# Designing a nanobody against ribosomal protein uL24

The target is bacterial large ribosomal subunit protein uL24.

Target sequence: MRTMKIKTGDRVEVLAGKDRGKSGKVIQTFPPERRVVVEGLGRLTRHLRARGNQKGQLVTFWRPVDVSNVALLCPKCGKKTRVGAKTLDTGKRVRVCKKCHETI

Starting nanobody, numbered sequentially along the chain: QVQLVETGGGLVQAGGSLRLSCAASGSTSSIEMTGWFRQAPGKEREFVATIFLDGDDTYYADSVKGRFTISRDNGKNMVYLQMHSLKPEDTAIYYCAARLRPTDDSDDDYRYWGQGTQVTVSS

Modelled complex:
């Protein structure tokens, strides 16, 4: 499985759909699905049906967005960017902004 | 249509403190993040700190982490850079800059810049 470079805590802008142009902090990630939850966006309320011994209930979900539909807001250059990676002299891998090439 | 004005620069001895202010005017409700940058003579402008105005998330350059604090006053359209434990290598012109929320498909960055305020740290 390929590691998703968007992490919890990143600020992102939504690139498509009804929330296009809105931004927020990533509060949860789902790497196998390549999806993220952006704070303040995509809140849903769903009714879970009763099954077996479990009663039906009304629950709140965050609608995740596909990572391909978000861009990182780089704090250093201010641009919407893709996230790259590099290995430091210490052997530590860090993320970089693909537009300004600074560590994120 | 945003104007930024820095104040608070000056001469200070090493180990001292200064607080810079960035006053924004114009279409300030569209500002998404405000950052501080600095440029020493003969060097390229470098990132110092930024704050996202939606939620107050902050980011710092490693060289200032633990010594500088960025903050804001929502009601006054002010962003501050509190500097402590100043070193001679912090000597530079300090600029504030703002990125607006984009309205079209064009790329945006820190589009608006102030004129800068001089900080000089002597030993």
């Amino acid at each position: 499985m390929r590691t998703m470079k968007i992490k919890t805590g990143d600020r992102v802008e939504v690139l498509a759909g009804k929330d296009r142009g809105k931004s927020g902090k990533v509060i949860q990630t789902f790497p196998p699905e390549r999806r993220v939850v952006v704070e303040g966006l995509g809140r849903l309320t769903r009714h879970l049906r009763a099954r077996g011994n479990q009663k039906g209930q009304l629950v709140t979900f965050w609608r995740p967005v596909d990572v391909s539909n978000v861009a990182l807001l780089c704090p250093k250059c201010g641009k919407k960017t893709r996230v790259g990676a590099k290995t430091l002299d210490t052997g530590k891998r860090v993320r970089v902004c693909k537009k300004c090439h600074e560590t994120i | 249509q945003v104007q930024l004005v820095e104040t608070g620069g000056g001469l200070v001895q090493a180990g001292g403190s200064l607080r810079l202010s960035c006053a924004a005017s114009g279409s300030t409700s569209s500002i998404e993040m405000t950052g501080w940058f600095r440029q020493a003579p003969g060097k390229e402008r470098e990132f110092v700190a930024t704050i996202f105005l939606d939620g107050d998330d902050t980011y710092y350059a490693d060289s200032v982490k633990g010594r500088f604090t960025i903050s804001r006053d929502n009601g006054k359209n002010m962003v501050y850079l509190q500097m402590h434990s100043l070193k001679p290598e912090d000597t530079a012109i300090y600029y504030c800059a703002a990125r607006l929320r984009p309205t079209d498909d064009s790329d945006d960055d820190y589009r608006y810049w102030g004129q800068g305020t001089q900080v000089t740290v002597s030993s």

None of these binders has been made or tested, so every structure and binding effect is a prediction.

## What do R99H and D109S do to the starting design?

This mutant is predicted to bind far more weakly, so the start remains the baseline. There, binder Arg99 and Asp109 in CDR3 form salt bridges with target Glu13 and Lys79. Losing both charges may explain the drop, though the mutant cannot be placed reliably on the target.

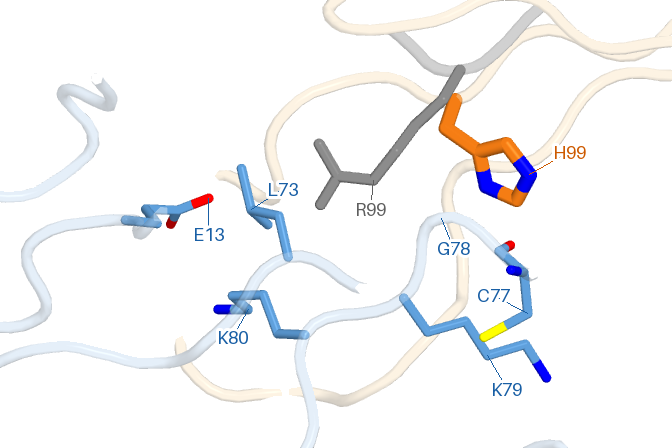
R99H near target Glu13 and Gly78, with the old side chain gray, the new one orange and target residues blue. The close-ups each come from a single predicted structure, whose polar contacts are dashed; the discussion ignores those that don't recur across predictions.

## How do E32G and R99K fare?

Predicted binding is much weaker. Glycine removes the CDR1 side chain that hydrogen-bonds to target Ser23. Lysine keeps arginine's charge but may not reach both target Glu13 and the Gly78 backbone. Without a dependable model of the complex, neither swap can be singled out.

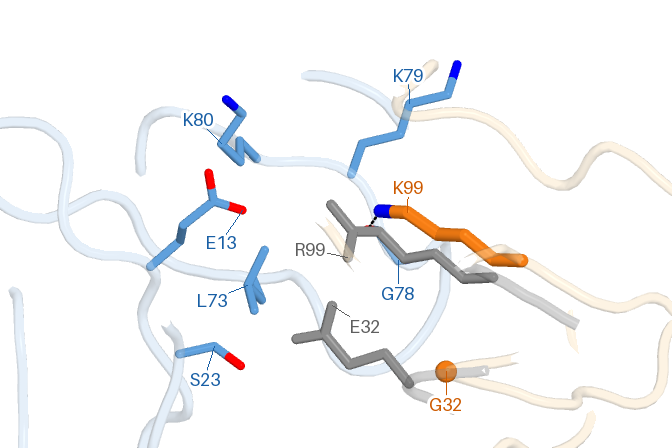
R99K and E32G near target Glu13, Ser23 and Gly78.

## What happens with Y59F and D109G?

The mutant is predicted to bind far more tightly and becomes the baseline. In CDR2, Phe59 gives up a hydrogen bond to the target's Gly9 backbone, keeps touching Pro75 and adds Ile104.

Binder Gly109 loses the salt bridge to target Lys79, but binder Asp107 now lies against that lysine and bonds to the adjacent Lys80 backbone. Binder Tyr110 gains a backbone hydrogen bond with target Cys77. Glycine's flexibility may let CDR3 settle better, although this pair cannot apportion the credit.

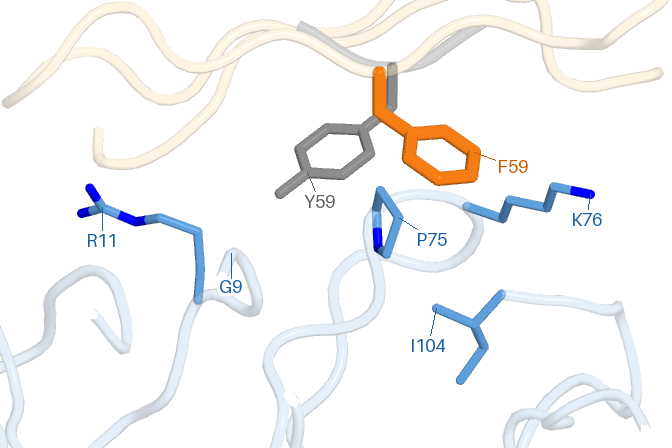
Y59F near target Gly9, Pro75 and Ile104.

## What follows from D54P and R111M?

Binding is expected to be far weaker. Proline removes the CDR2 salt bridge to target Arg11, while binder Arg111 has no lasting target contact to lose. No reliable pose emerges, leaving the cause open.

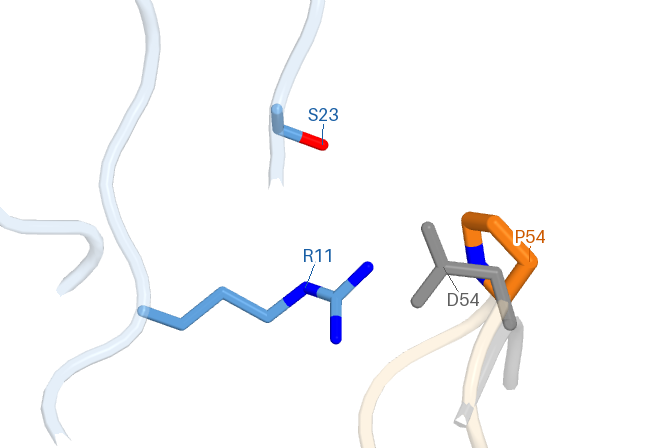
D54P near target Arg11 and Ser23.

## How do E32Y and F59N affect binding?

The pair is predicted to bind much more weakly, with no trustworthy placement. Tyrosine may crowd the space beside target Ser23, and polar asparagine probably covers target Pro75 and Ile104 less well than a ring.

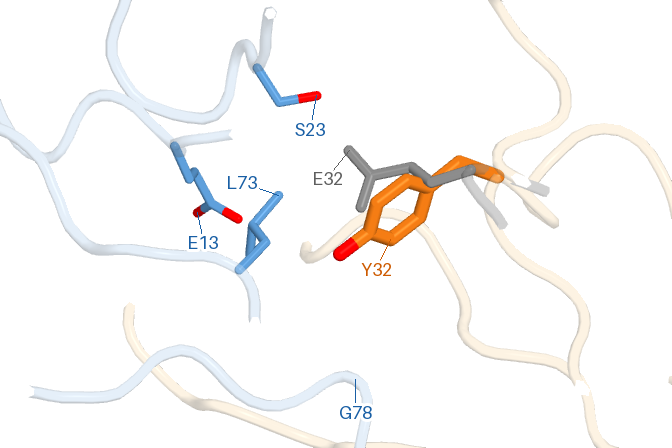
E32Y near target Glu13 and Ser23.

## What about M33Y and D107Y?

This mutant is predicted to bind more weakly. In CDR1, Tyr33 keeps methionine's contact with target Pro75 but loses Gly78. Binder Tyr107 abandons aspartate's contacts with target Lys79, Lys80 and Lys99. Binder Asp108 takes over some of them, apparently without making up the loss.

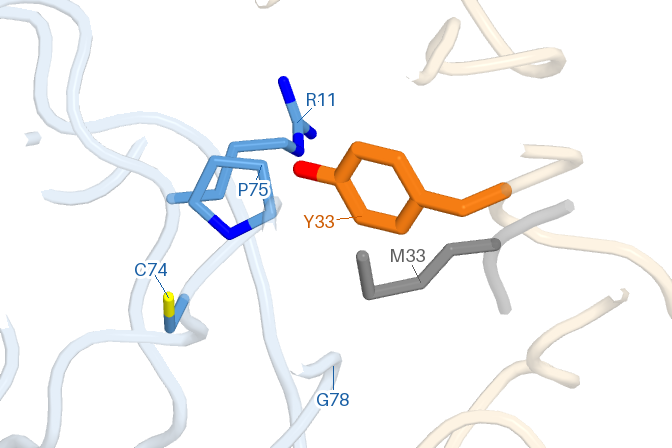
M33Y near target Pro75 and Gly78.

## Where do R99T and Y110F lead?

They lead to far weaker predicted binding. Threonine cannot form the salt bridge to target Glu13, and phenylalanine lacks the hydroxyl that bonds to the target's Pro75 backbone. The nanobody shifts, putting its Phe110 against target Arg46, Leu48 and Phe61, which suggests the original pair helps fix its position.

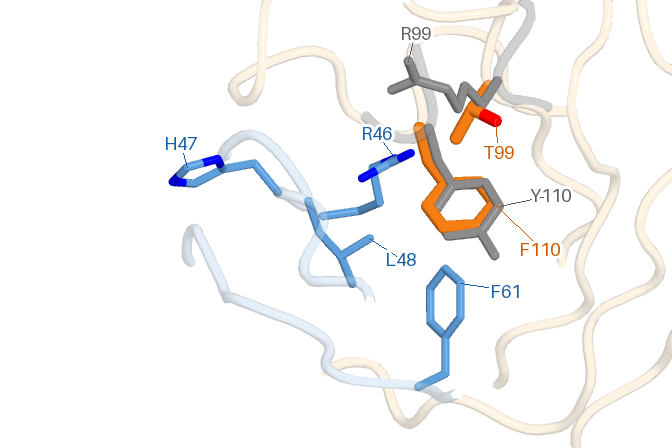
Y110F and R99T near target Arg46, Leu48 and Phe61, with the old binder laid onto the new pose.

## What do T50D and D107Y change?

The mutant is predicted to bind far more weakly, and its pose is uncertain. Binder Thr50 rests on target Pro75, where a charge is probably costly to bury. Tyr107 also removes a binder acid from beside the target's lysines.

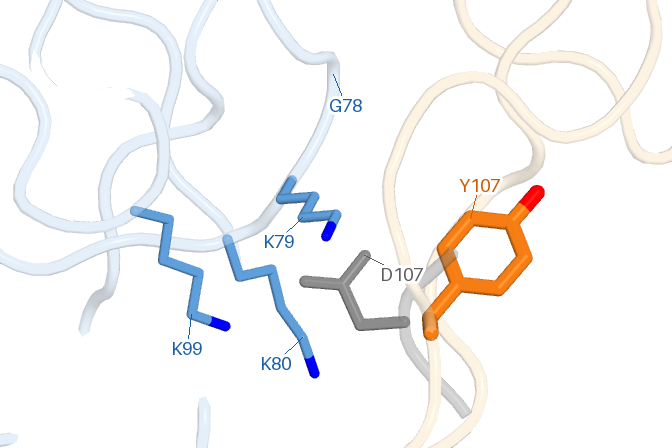
D107Y near target Lys79, Lys80 and Lys99, with the mutant laid onto the baseline pose.

## How do D57E and Y110F compare with the baseline?

Predicted binding is weaker. The longer binder Glu57 keeps the salt bridge to target Arg11, loses the one to Lys25 and approaches the like-charged Glu39. Binder Phe110 still touches target Cys77 and Gly78 but loses Pro75, Lys76 and both hydrogen bonds. Even conservative swaps seem to disturb this fit.

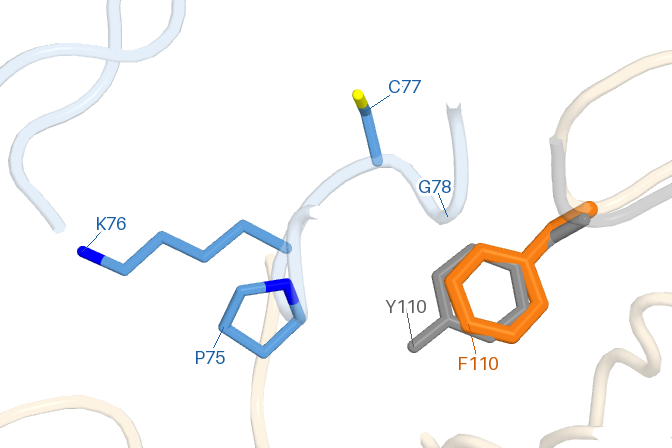
Y110F beside target Pro75 through Gly78.

## What is the effect of L53K and G109D?

This mutant is predicted to bind much more weakly. Binder position 53 makes no stable contact before or after. The restored Asp109 leans on target Lys79, while binder Asp107 loses its hold on Lys79 and the Lys80 backbone, plausibly a poor trade.

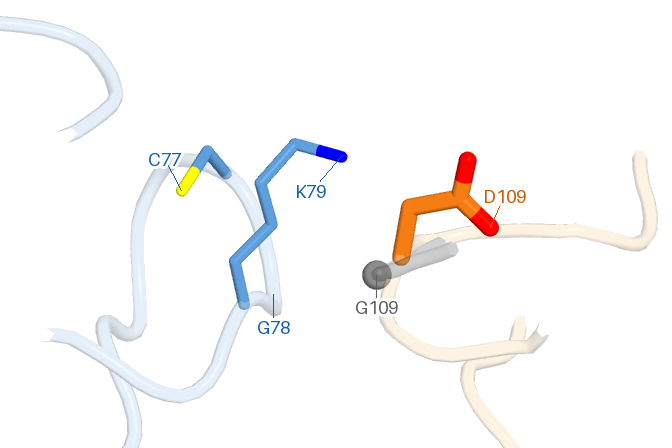
G109D near target Cys77, Gly78 and Lys79.

## What if T103S accompanies G109D?

Again, far weaker binding is predicted. Neither residue at binder position 103 steadily touches the target. Asp109 meets target Lys79, binder Asp107 loses the same contacts, and binder Tyr110 loses its backbone bond to target Cys77. Two similar results point toward Asp109 as the cause.

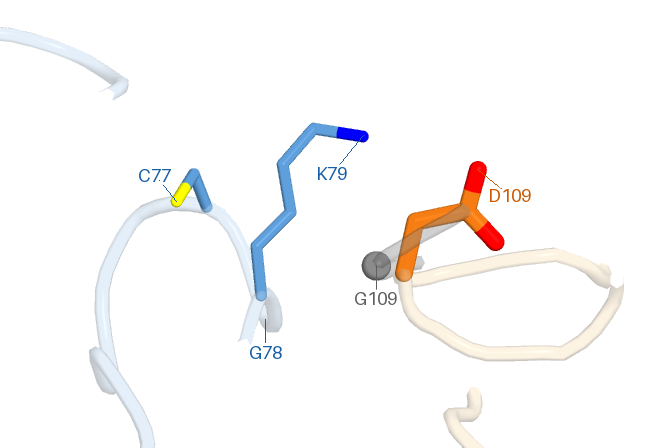
G109D beside target Cys77 through Lys79.

## How do F52Q and D54W turn out?

The mutant is predicted to bind more weakly. Binder Gln52 hydrogen-bonds to target Arg11 but loses phenylalanine's contact with Leu73. Binder Trp54 trades the Arg11 salt bridge for a backbone hydrogen bond, and binder Met33 leaves target Pro75. The new bonds may not repay the lost packing and charge.

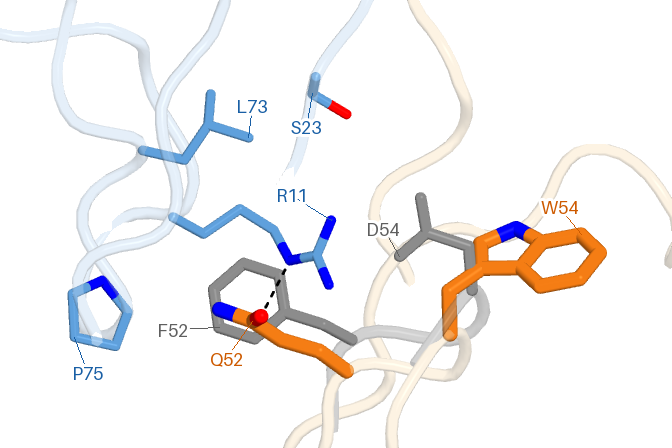
F52Q and D54W near target Arg11 and Leu73.

## What comes of R99Y and Y110F?

Computed binding is far weaker. Without the arginine's charge and the original tyrosine's hydroxyl, the nanobody adopts another pose. Its Tyr99 bonds to target Arg46, and its Phe110 lies against target Arg46, Leu48 and Phe61, apparently a poor substitute for the Pro75 loop.

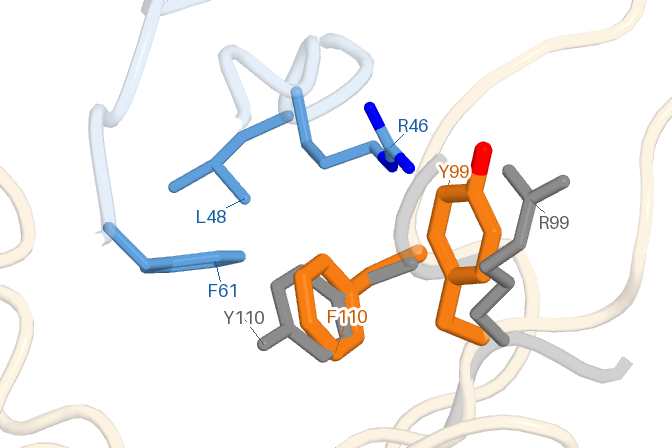
Y110F and R99Y near target Arg46, Leu48 and Phe61, with the old binder laid onto the new pose.

## What do D57S and F59Y do together?

Predicted binding stays about the same, and the baseline is kept. Binder Ser57 still touches target Arg11 but loses the salt bridges to it and Lys25. Binder Tyr59 exchanges target Ile104 for the Gly9 backbone bond. The effects may be small or may cancel.

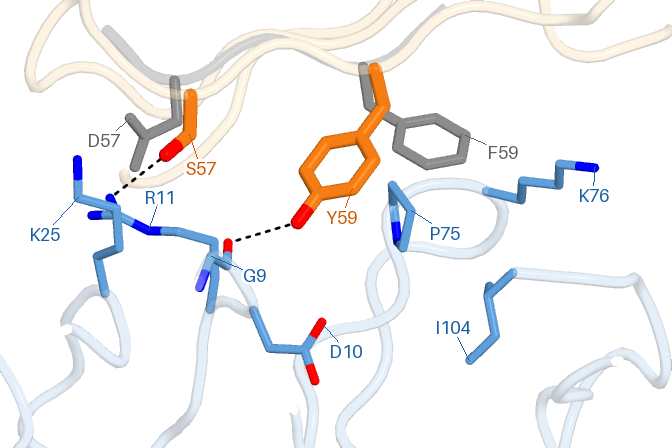
F59Y and D57S near target Gly9, Arg11, Lys25 and Ile104.

## How does the design respond to M33K and Y110E?

It is predicted to bind far more weakly, with no convincing pose. Binder Met33 and Tyr110 both cover target Pro75 and Gly78, a patch that probably offers buried charges little compensation.

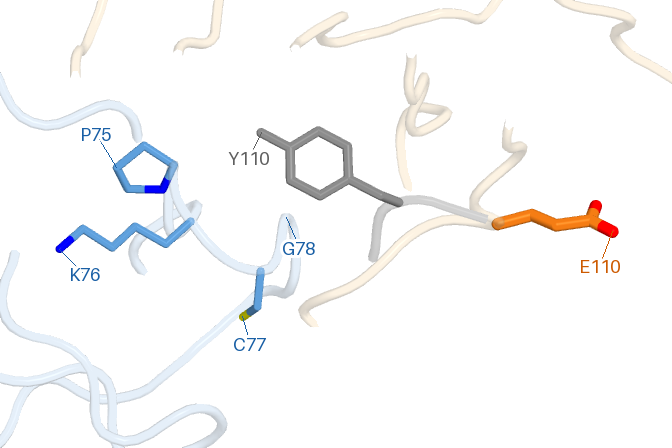
Y110E beside target Pro75 through Gly78, with the mutant laid onto the baseline pose.

## What results from T28V and F59Y?

The mutant is predicted to bind about as tightly as the baseline, which stays. Binder position 28 has no persistent contact either way, and Tyr59 again trades target Ile104 for Gly9. Either ring seems acceptable, suggesting that D109G drives the earlier gain.

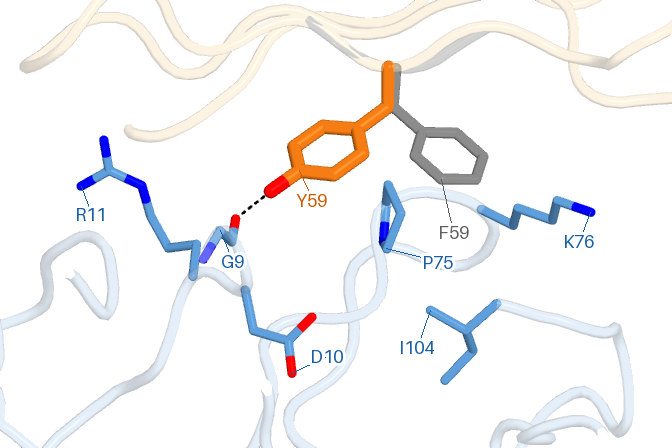
F59Y near target Gly9, Pro75 and Ile104.

## How do D57Q and G109N perform?

Much weaker binding is predicted, and the placement is unreliable. Glutamine removes the charge facing target Arg11 and Lys25, but so does the tolerated serine. Losing the binder's flexible Gly109 is therefore the likelier cause, though unproven.

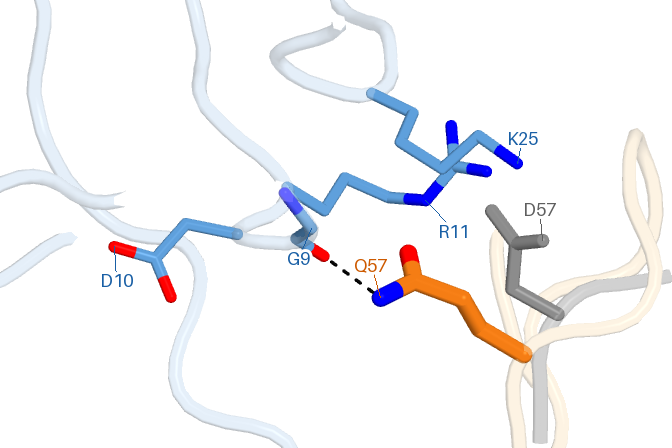
D57Q near target Arg11 and Lys25.

## What happens with L53F and D54P?

This mutant is predicted to bind more tightly and becomes the baseline. Binder Phe53 just grazes target Arg11, and Pro54 replaces the Arg11 salt bridge with a backbone hydrogen bond. Binder Glu32 and Phe52 lose contacts with target Ser23 and Leu73, so contacts alone do not explain the gain. Proline may stiffen CDR2 favorably, in which case its earlier poor showing could reflect R111M or the absence of Phe53.

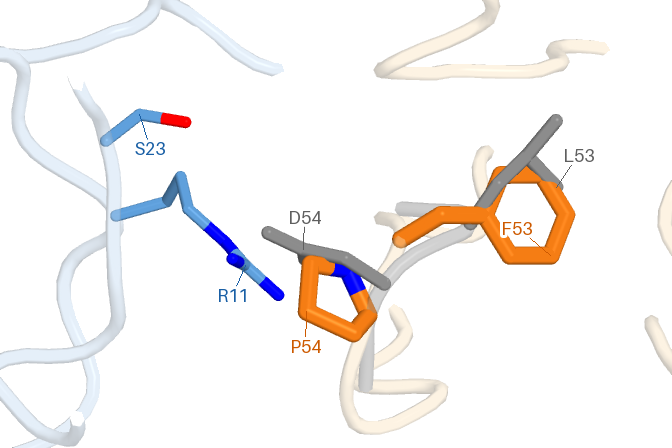
D54P and L53F near target Arg11 and Ser23.

## Which design comes out ahead?

The best design carries L53F, D54P, Y59F and D109G. It is predicted to bind far more tightly than the start, with a confidently modelled interface.

Final sequence: QVQLVETGGGLVQAGGSLRLSCAASGSTSSIEMTGWFRQAPGKEREFVATIFFPGDDTFYADSVKGRFTISRDNGKNMVYLQMHSLKPEDTAIYYCAARLRPTDDSDDGYRYWGQGTQVTVSS

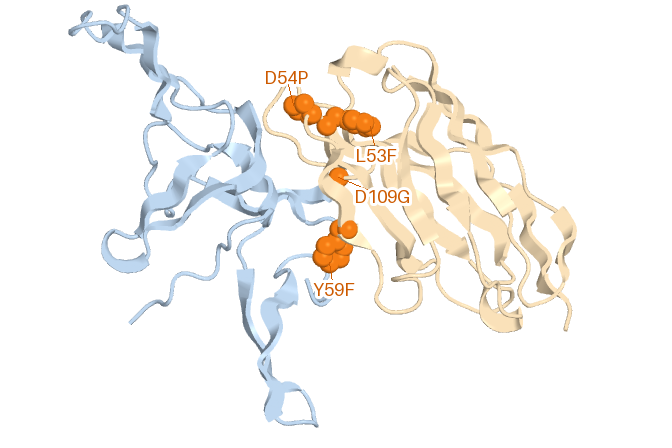
The final complex, with the target pale blue, the binder pale orange and side chains that differ from the start as orange spheres.

## What does this target want from a binder?

The predictions favor uncharged, largely hydrophobic cover for the target's Pro75 to Gly78 stretch, supplied by binder Met33, Phe47, Thr50, Phe52, Tyr110 and either Phe or Tyr at 59. They also favor hydrogen bonds to that backbone from binder Tyr110 and Arg99, with the arginine pairing with target Glu13.

Around this core, the favored design sets Asp107 beside target Lys79 and Lys80 and keeps glycine at 109. Facing target Arg11, it combines Phe53 with Pro54 and retains Asp57, whose charge may be dispensable.

Since every swap comes in a pair, single-position lessons remain inferences. The predictions argue against new charges over target Pro75, against replacing binder Arg99, Asp107 or Tyr110, and against Asp or Asn at binder position 109. A salt bridge may be worth giving up when the surrounding loop fits better without it.